# Mutating a helical minibinder against an immunoglobulin V-set domain

The target is an immunoglobulin V-set domain-containing protein from Amniota.

Target sequence: MYELVCFPTLGLYTVNAVYGDTITMPCRLEVPDGLMFGKWKYEMPNGSPVFIAFRSSTKKNVQYDDVPEYKDRLSLSENYTLSIKNARISDEKRFVCMLVTEDDVFEEPTIVKVFSK

Starting binder sequence: MSPEERRRRVEKAMEILERKFGDNYDEALSFLSSLLAFLRDEGRGPEDERVVQELMREIEEAKRRQ

Predicted structure:
Amino acid sequence: MYELVCFPTLGLYTVNAVYGDTITMPCRLEVPDGLMFGKWKYEMPNGSPVFIAFRSSTKKNVQYDDVPEYKDRLSLSENYTLSIKNARISDEKRFVCMLVTEDDVFEEPTIVKVFSK
Amino acid sequence: MSPEERRRRVEKAMEILERKFGDNYDEALSFLSSLLAFLRDEGRGPEDERVVQELMREIEEAKRRQ
Repeated sequence: MYELVCFPTLGLYTVNAVYGDTITMPCRLEVPDGLMFGKWKYEMPNGSPVFIAFRSSTKKNVQYDDVPEYKDRLSLSENYTLSIKNARISDEKRFVCMLVTEDDVFEEPTIVKVFSK
Repeated sequence: MSPEERRRRVEKAMEILERKFGDNYDEALSFLSSLLAFLRDEGRGPEDERVVQELMREIEEAKRRQ
């Protein structure tokens, strides 16, 4: 695939990572007024979500879900960028950032591709 | 807040959550769990926490029927 197609709209963003490197996925949603918290999940092939990280907008408090595959590999920044250390082929998933306000939930997917050095 | 008002708010919020998440009760429960954590971090009163906990119970009941 020669081209990354990156729209300002949801659903088309891809992050390319090299095996063993850190994957960096910015949340490309504009931060809404009244943000309460943000989360990240990935989608299983059957469509089921697996939640992996949470950060409150009012605290520097970050919580990582107990997902053995990602133990000690995740970092979620204050601007909701998710980093995954030591990229593996199994990290090729559809990840979704979620920004939550009192009135709405905003989501944006990111597709991770991992390839050899 | 009276028990009747709390129940009415729970029912209204459940209607909104069902429209937003549909039958994806796992997403709804994860959302509410995170909202509860946020409310505790903000130091909000126990009434707001009770409303969220009631919503979680209602969604757990709906999930069992699925």

All structures here are predicted, and each mutation's effect on binding is computed from them rather than measured.

## The binder's second helix and the target's strands

The starting binder is the parent, and the first variant changes its lysine 20 to glutamate, aspartate 26 to glutamate and glutamate 27 to lysine. Lys20 forms a salt bridge with target Asp104 and contacts Val105, Asp26 grazes target Phe51, and Glu27 pairs with target Lys41. The variant ranks lower, with no reliable pose, so the parent stays. Both charge reversals plausibly turn attraction into repulsion.

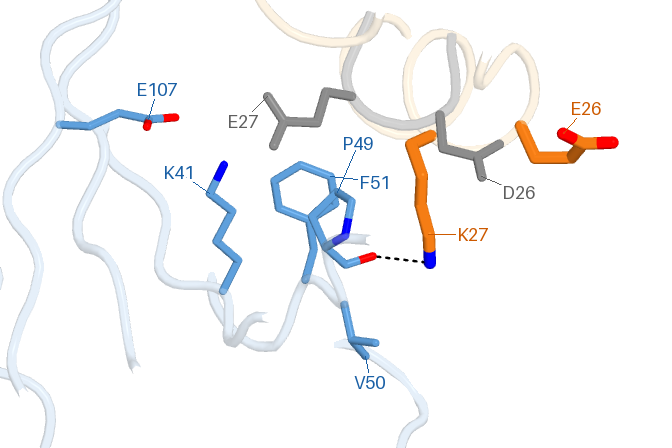
Glutamate 27 to lysine and aspartate 26 to glutamate near target Lys41, Pro49 and Phe51, with old side chains gray, new ones orange and target residues blue. Each close-up shows one of several predicted models, with close polar atoms joined by dashes; only those that persist from model to model count as bonds in the text.

Next come phenylalanine 31 to histidine, phenylalanine 38 to leucine and aspartate 41 to leucine. Phe31 rests on target Phe37, Val100 and Val105, Phe38 on target Met36 and Phe37, and Asp41 on target Lys59. This combination ranks lower. Its placement is uncertain, but the smaller replacements for both phenylalanines may cover the nonpolar surface less well.

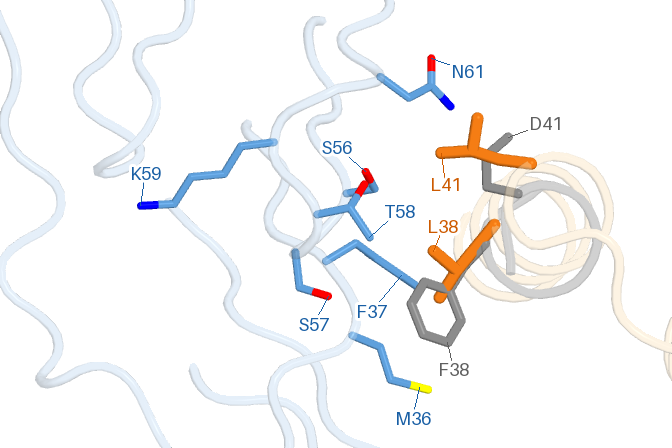
Phenylalanine 38 to leucine and aspartate 41 to leucine beside target Met36, Phe37 and Lys59.

Leucine 35 to phenylalanine accompanies aspartate 41 to asparagine and glutamate 42 to aspartate. Leu35 lies against target Met36 and Phe37, Asp41 meets target Lys59, and Glu42 brushes target Thr58. The result ranks below the parent and docks ambiguously. A rigid ring may fit poorly in leucine's place.

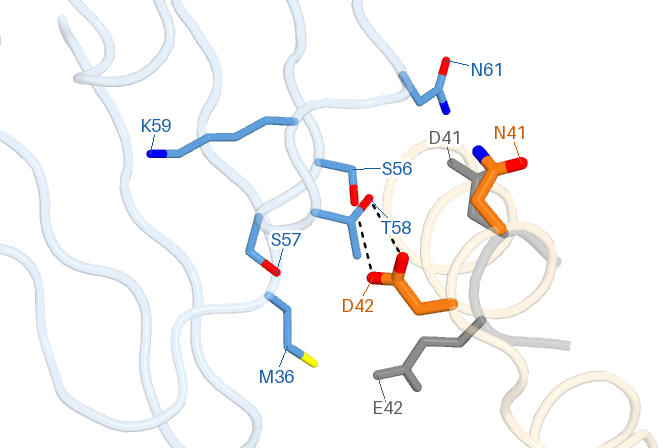
Aspartate 41 to asparagine and glutamate 42 to aspartate near target Thr58 and Lys59.

Another variant takes aspartate 26 to phenylalanine, glutamate 27 to leucine, serine 34 to tryptophan and glutamate 42 to phenylalanine. Besides the acids' contacts above, this involves Ser34, which sits against target Phe37 and Phe54 and hydrogen-bonds to Lys39. It ranks far lower, without a dependable pose. Tryptophan probably needs more room than position 34 offers, and leucine cannot form Glu27's salt bridge.

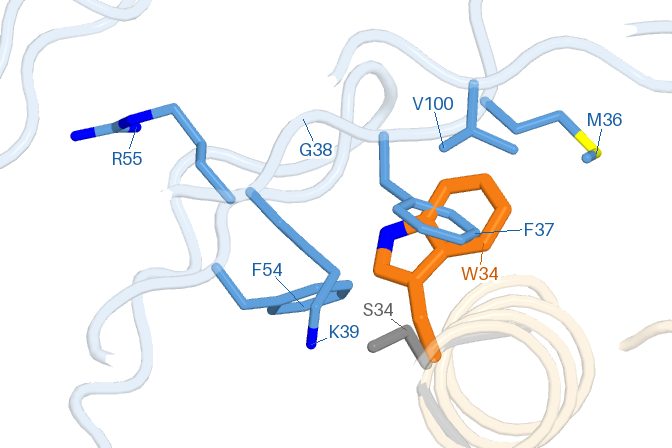
Serine 34 to tryptophan, laid onto the parent's pose, among target Phe37, Lys39 and Phe54.

## Around target Pro49, Phe51 and Phe37

Asparagine 24 to methionine joins glutamate 27 to tryptophan and leucine 35 to tryptophan. Asn24, in a binder loop, skims target Pro49; Glu27 lies on target Pro49 and Phe51, and Leu35 on target Met36 and Phe37. The ranking is lower and the new contacts are unresolved. Added bulk apparently does not make up for the lost charge pair with target Lys41.

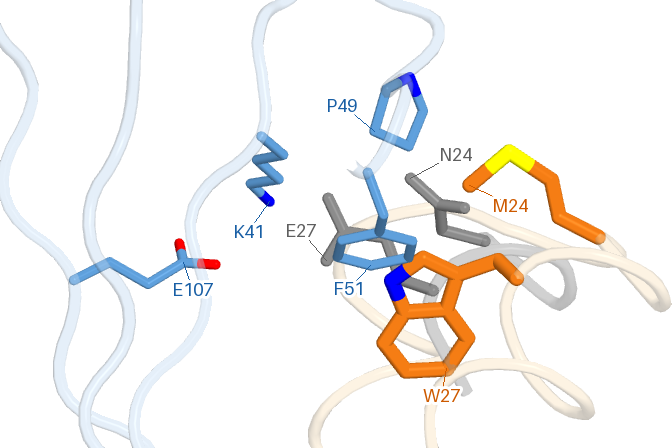
Glutamate 27 to tryptophan and asparagine 24 to methionine near target Lys41, Pro49 and Phe51.

The following variant has phenylalanine 31 to leucine, serine 34 to histidine and glutamate 42 to tyrosine. Phe31 and Ser34 both contact target Phe37, while Glu42 just reaches target Thr58. It ranks far below the parent. No trustworthy pose emerges, though a ring at 34 again suggests crowding.

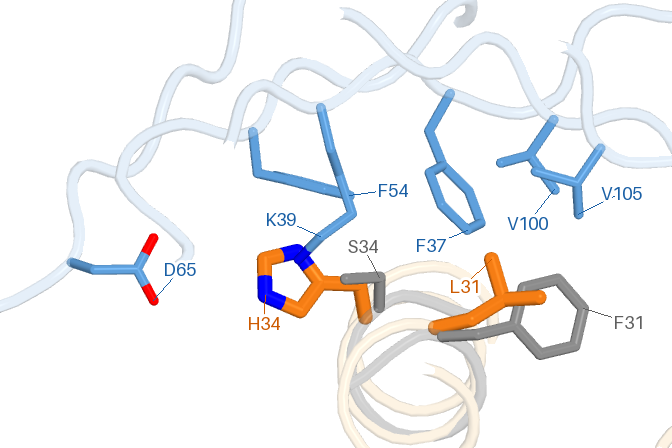
Serine 34 to histidine and phenylalanine 31 to leucine, overlaid on the parent's pose, by target Phe37, Lys39 and Val100.

Phenylalanine 21 to tryptophan comes with aspartate 26 to leucine and glutamate 27 to lysine. Phe21 and Asp26 lightly touch target Val105 and Phe51, respectively, and Glu27 bridges to target Lys41. Together they rank far lower, with no settled placement. Although Glu27 lies near the like-charged target Glu107, a lysine may only trade that repulsion for one with Lys41.

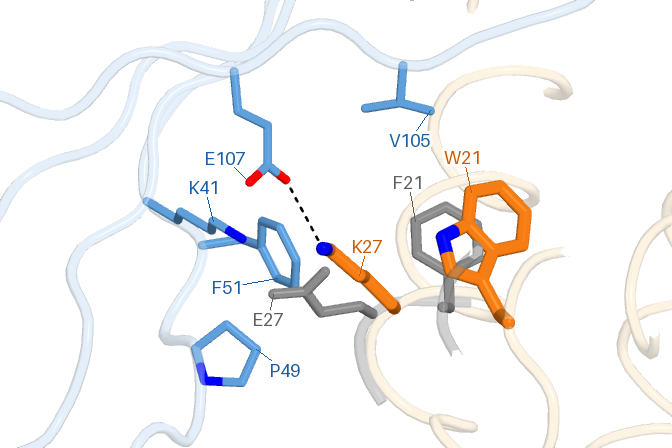
Glutamate 27 to lysine and phenylalanine 21 to tryptophan near target Lys41, Val105 and Glu107.

Glutamate 27 to isoleucine, leucine 35 to glutamine and aspartate 41 to glutamate alter the contacts with target Lys41, Met36 and Phe37, and Lys59, respectively. This variant ranks far lower, and its pose is unreliable. The likelier costs are the missing salt bridge and a polar amide on nonpolar surface, since position 41 keeps its charge.

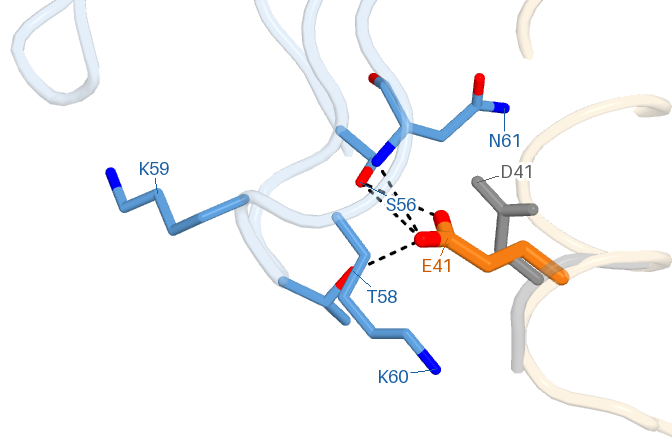
Aspartate 41 to glutamate beside target Ser56, Thr58 and Lys59.

## The patch at target Met36, Phe37 and Lys39

Aspartate 26 to glutamate is now combined with serine 34 to arginine, phenylalanine 38 to aspartate and glutamate 42 to methionine. Asp26 and Glu42 are peripheral, whereas Ser34 bonds to target Lys39 and Phe38 covers target Met36 and Phe37. The set ranks far lower and finds no convincing pose. Arginine would bring bulk and positive charge toward Lys39, and aspartate would put charge on a greasy patch.

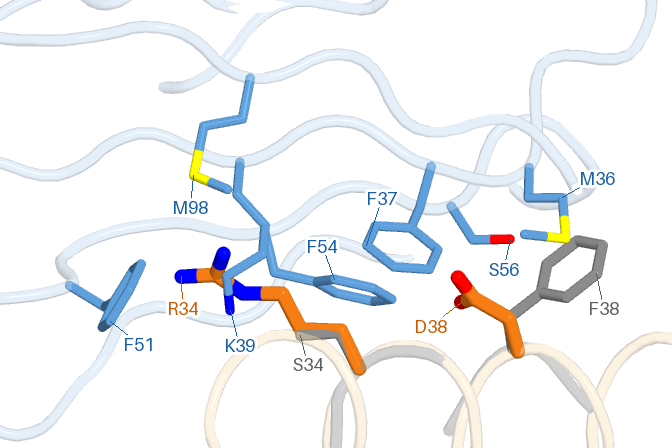
Phenylalanine 38 to aspartate and serine 34 to arginine, superposed on the parent's pose, near target Met36, Phe37 and Lys39.

The next mutations are serine 30 to alanine, phenylalanine 31 to lysine, leucine 35 to alanine and phenylalanine 38 to tyrosine. Ser30 hydrogen-bonds to target Lys39 and touches Phe51; the others all lean on target Phe37. They rank far lower, leaving the docking uncertain. Lys31 and Ala35 probably strip away much of the hydrophobic contact.

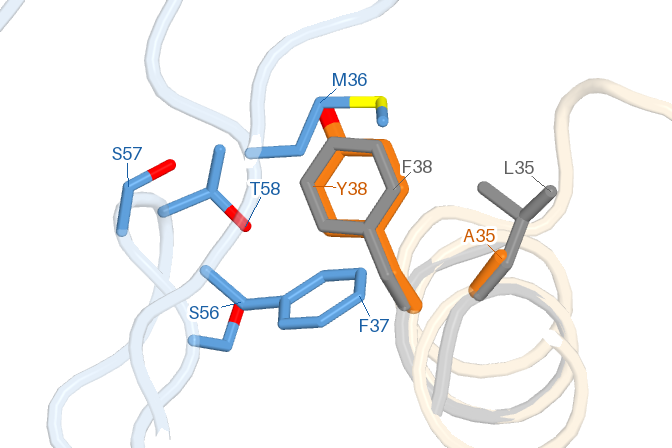
Phenylalanine 38 to tyrosine and leucine 35 to alanine, placed in the parent's pose, by target Met36 and Phe37.

Asparagine 24 to leucine and aspartate 26 to methionine replace glancing contacts with target Pro49 and Phe51, while phenylalanine 38 to asparagine replaces the ring on target Met36 and Phe37. The variant ranks lower. With no firm pose to inspect, the lost ring is only a plausible cause.

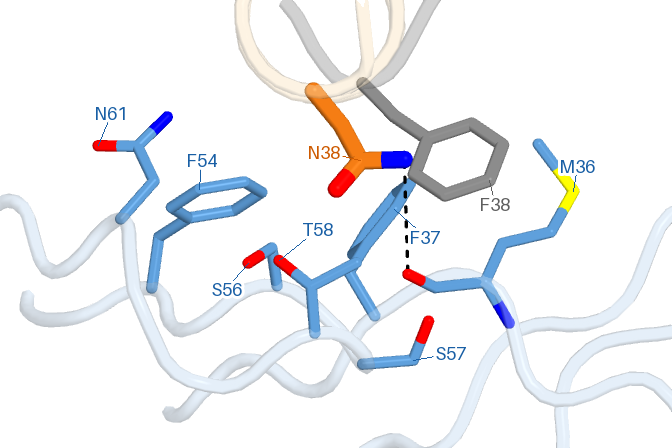
Phenylalanine 38 to asparagine near target Met36, Phe37 and Phe54.

Phenylalanine 31 to tyrosine, serine 34 to glycine and phenylalanine 38 to tyrosine change residues that all touch target Phe37, with Ser34 also bonded to target Lys39. This variant ranks far higher and becomes the parent. Tyr31 rests on target Val100 and Val105, Tyr38 lies on target Met36, and Gly34 only skims target Phe37 and Phe54. The backbone of binder Ser30 gains a hydrogen bond to target Lys39.

Removing the side chain at 34 may let the helix settle closer while the tyrosines preserve aromatic packing. No mutation can be credited alone, and Tyr38 has already appeared in a variant that ranks far lower.

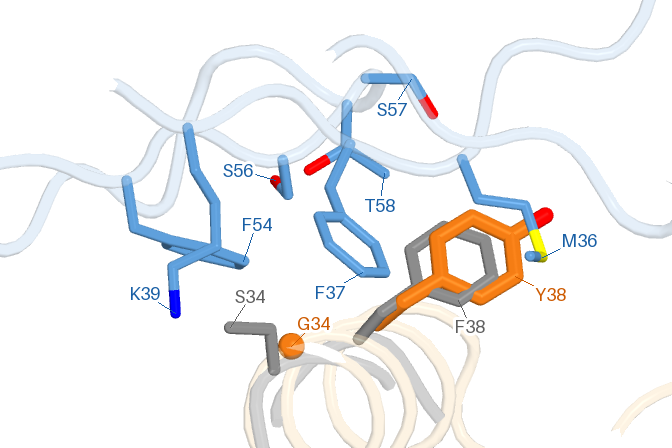
Phenylalanine 38 to tyrosine and serine 34 to glycine beside target Met36, Phe37, Lys39 and Phe54.

## The target's acidic loop and neighboring strands

The next variant carries arginine 19 to serine, lysine 20 to leucine, serine 30 to leucine and tyrosine 38 to tryptophan. Arg19 and Lys20 both pair with target Asp104, Ser30 bonds to target Lys39, and Tyr38 touches target Met36. It ranks far lower than the new parent, with no credible pose. Losing the salt bridges is probably costly, and Leu30 may crowd the interface.

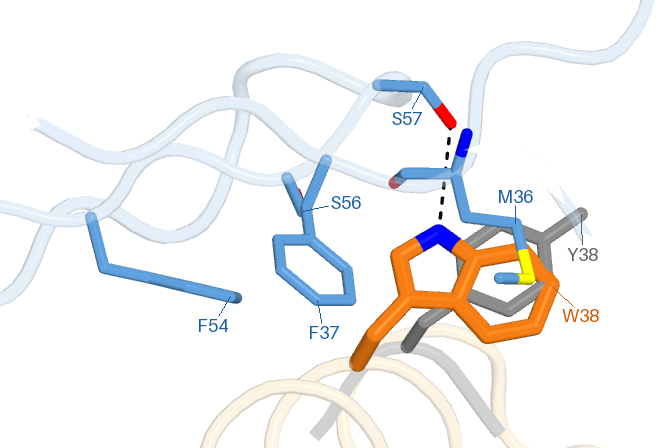
Tyrosine 38 to tryptophan near target Met36, Phe37 and Phe54.

Lysine 12 to leucine is tested with aspartate 26 to tyrosine, tyrosine 31 to histidine and leucine 35 to proline. Lys12 bridges to target Glu102 and Asp103, and Asp26 grazes target Pro49 and Phe51. Tyr31 covers target Val100 and Val105, and Leu35 meets target Met36. The ranking is far lower and the placement doubtful. Proline likely disrupts the helix, adding to the loss of Lys12's charge.

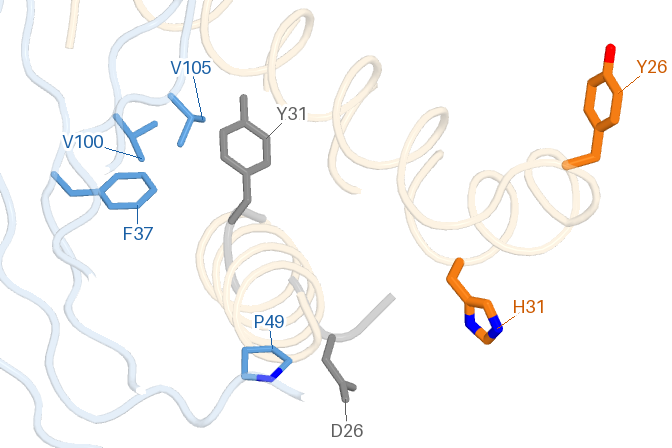
Tyrosine 31 to histidine and aspartate 26 to tyrosine, laid over the parent's pose, near target Pro49, Val100 and Val105.

Then come arginine 9 to tyrosine, lysine 20 to tryptophan, glutamate 27 to valine and serine 30 to tryptophan. Arg9 brushes target Glu102, while the others make polar contacts with target Asp104, Lys41 and Lys39, respectively. This variant also ranks far lower, without a clear pose. The new side chains cannot form salt bridges, and Trp30 is probably too large.

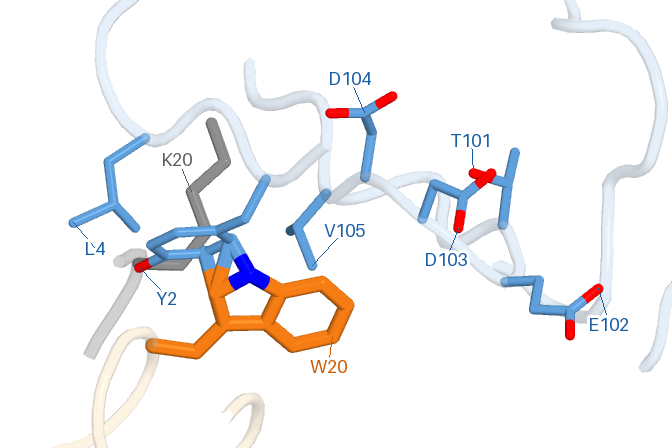
Lysine 20 to tryptophan beside target Asp103, Asp104 and Val105.

## Polar contacts along the second helix

Lysine 12 to tyrosine and glutamate 27 to glutamine neutralize the partners of target Glu102, Asp103 and Lys41. Alongside them, leucine 35 to alanine trims a contact with target Met36, and aspartate 41 to glycine removes a side chain that hydrogen-bonds to target Ser56 and Asn61. The variant ranks far lower. Its pose is undetermined, and losses spread across the interface could explain the drop.

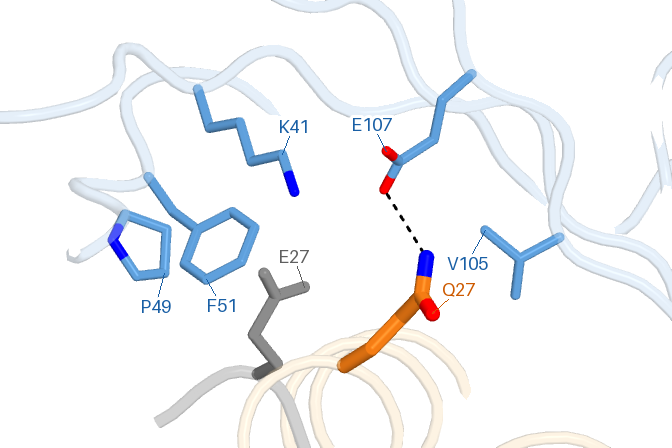
Glutamate 27 to glutamine near target Lys41, Pro49 and Glu107.

Leucine 17 to alanine and methionine 56 to isoleucine accompany serine 30 to glycine and aspartate 41 to glutamate. Leu17 and Met56 have no lasting target contact; Ser30 engages target Lys39 and Phe51, and Asp41 target Ser56 and Asn61. The variant ranks higher and takes over as parent. Gly30 keeps the backbone bond to target Lys39, and Glu41 hydrogen-bonds to target Ser56 and Thr58. Binder Ser33 now also bonds to target Lys39, while binder Asp26 and Glu27 pack against target Pro49 and Lys41, respectively.

A closer approach at position 30 could explain the gain, though nothing isolates it. Ala17 and Ile56 still sit off the target, so contacts reveal nothing of their role.

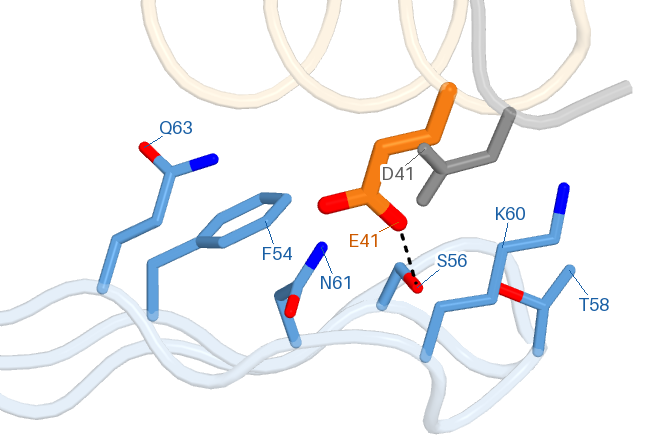
Aspartate 41 to glutamate among target Ser56, Thr58 and Asn61.

Aspartate 26 to arginine, glutamate 27 to lysine and tyrosine 38 to aspartate follow. Asp26 lies on target Pro49, Glu27 pairs with target Lys41, and Tyr38 covers target Met36 and Phe37. This set ranks far lower, with no dependable placement. Repulsion from Lys41 and the loss of aromatic packing are both likely contributors.

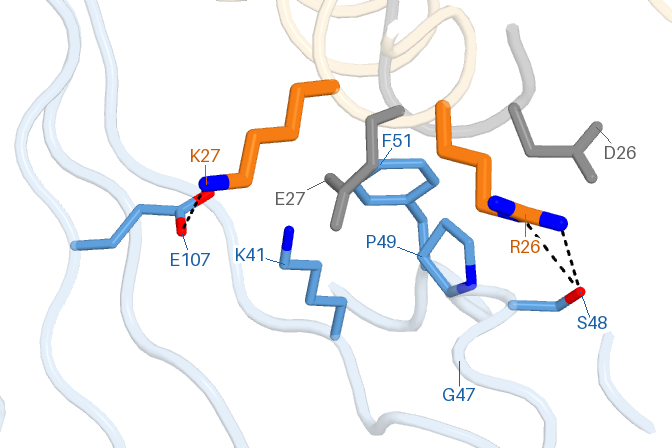
Glutamate 27 to lysine and aspartate 26 to arginine near target Lys41, Pro49 and Glu107.

## What the target wants from a binder

The best design is the last parent, carrying Ala17, Gly30, Tyr31, Gly34, Tyr38, Glu41 and Ile56. It ranks far higher than the start, and its interface is confidently predicted.

Final binder sequence: MSPEERRRRVEKAMEIAERKFGDNYDEALGYLSGLLAYLREEGRGPEDERVVQELIREIEEAKRRQ

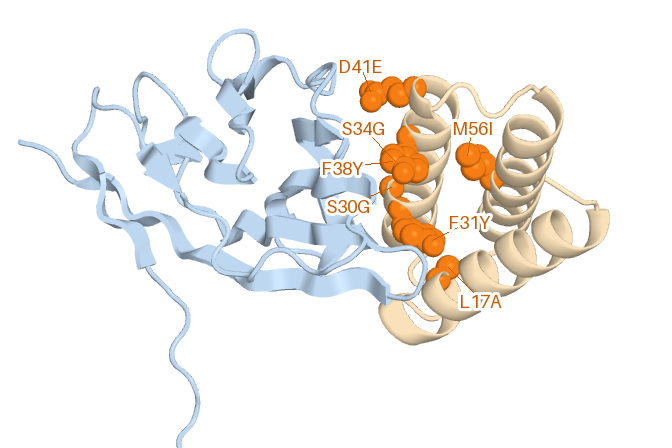
The whole final complex, with the target pale blue, the binder pale orange and side chains that differ from the start as orange spheres.

Because mutations always come in groups, preferences at single positions are inferences. The predictions favor hydrophobic packing at the center: binder Tyr31 on target Val100 and Val105, Leu35 and Tyr38 on target Met36 and Phe37, and Ala37 on target Phe54. They also favor glycine at binder 30 and 34, where the helix passes target Lys39 and leaves it bonded to the binder's Gly30 backbone and Ser33.

Around that center, they favor complementary charge and hydrogen bonds. Binder Lys12, Arg19 and Lys20 meet target Asp103 and Asp104, with Ile16 packed alongside. Binder Glu27 pairs with target Lys41, and Glu41 reaches target Ser56 and Thr58.

The predictions disfavor bulk at binder 30 or 34, charged or smaller side chains at 31 or 38, and loss of the first helix's positive charges. Every variant that replaces binder Glu27 or Leu35 ranks lower, so both are best kept.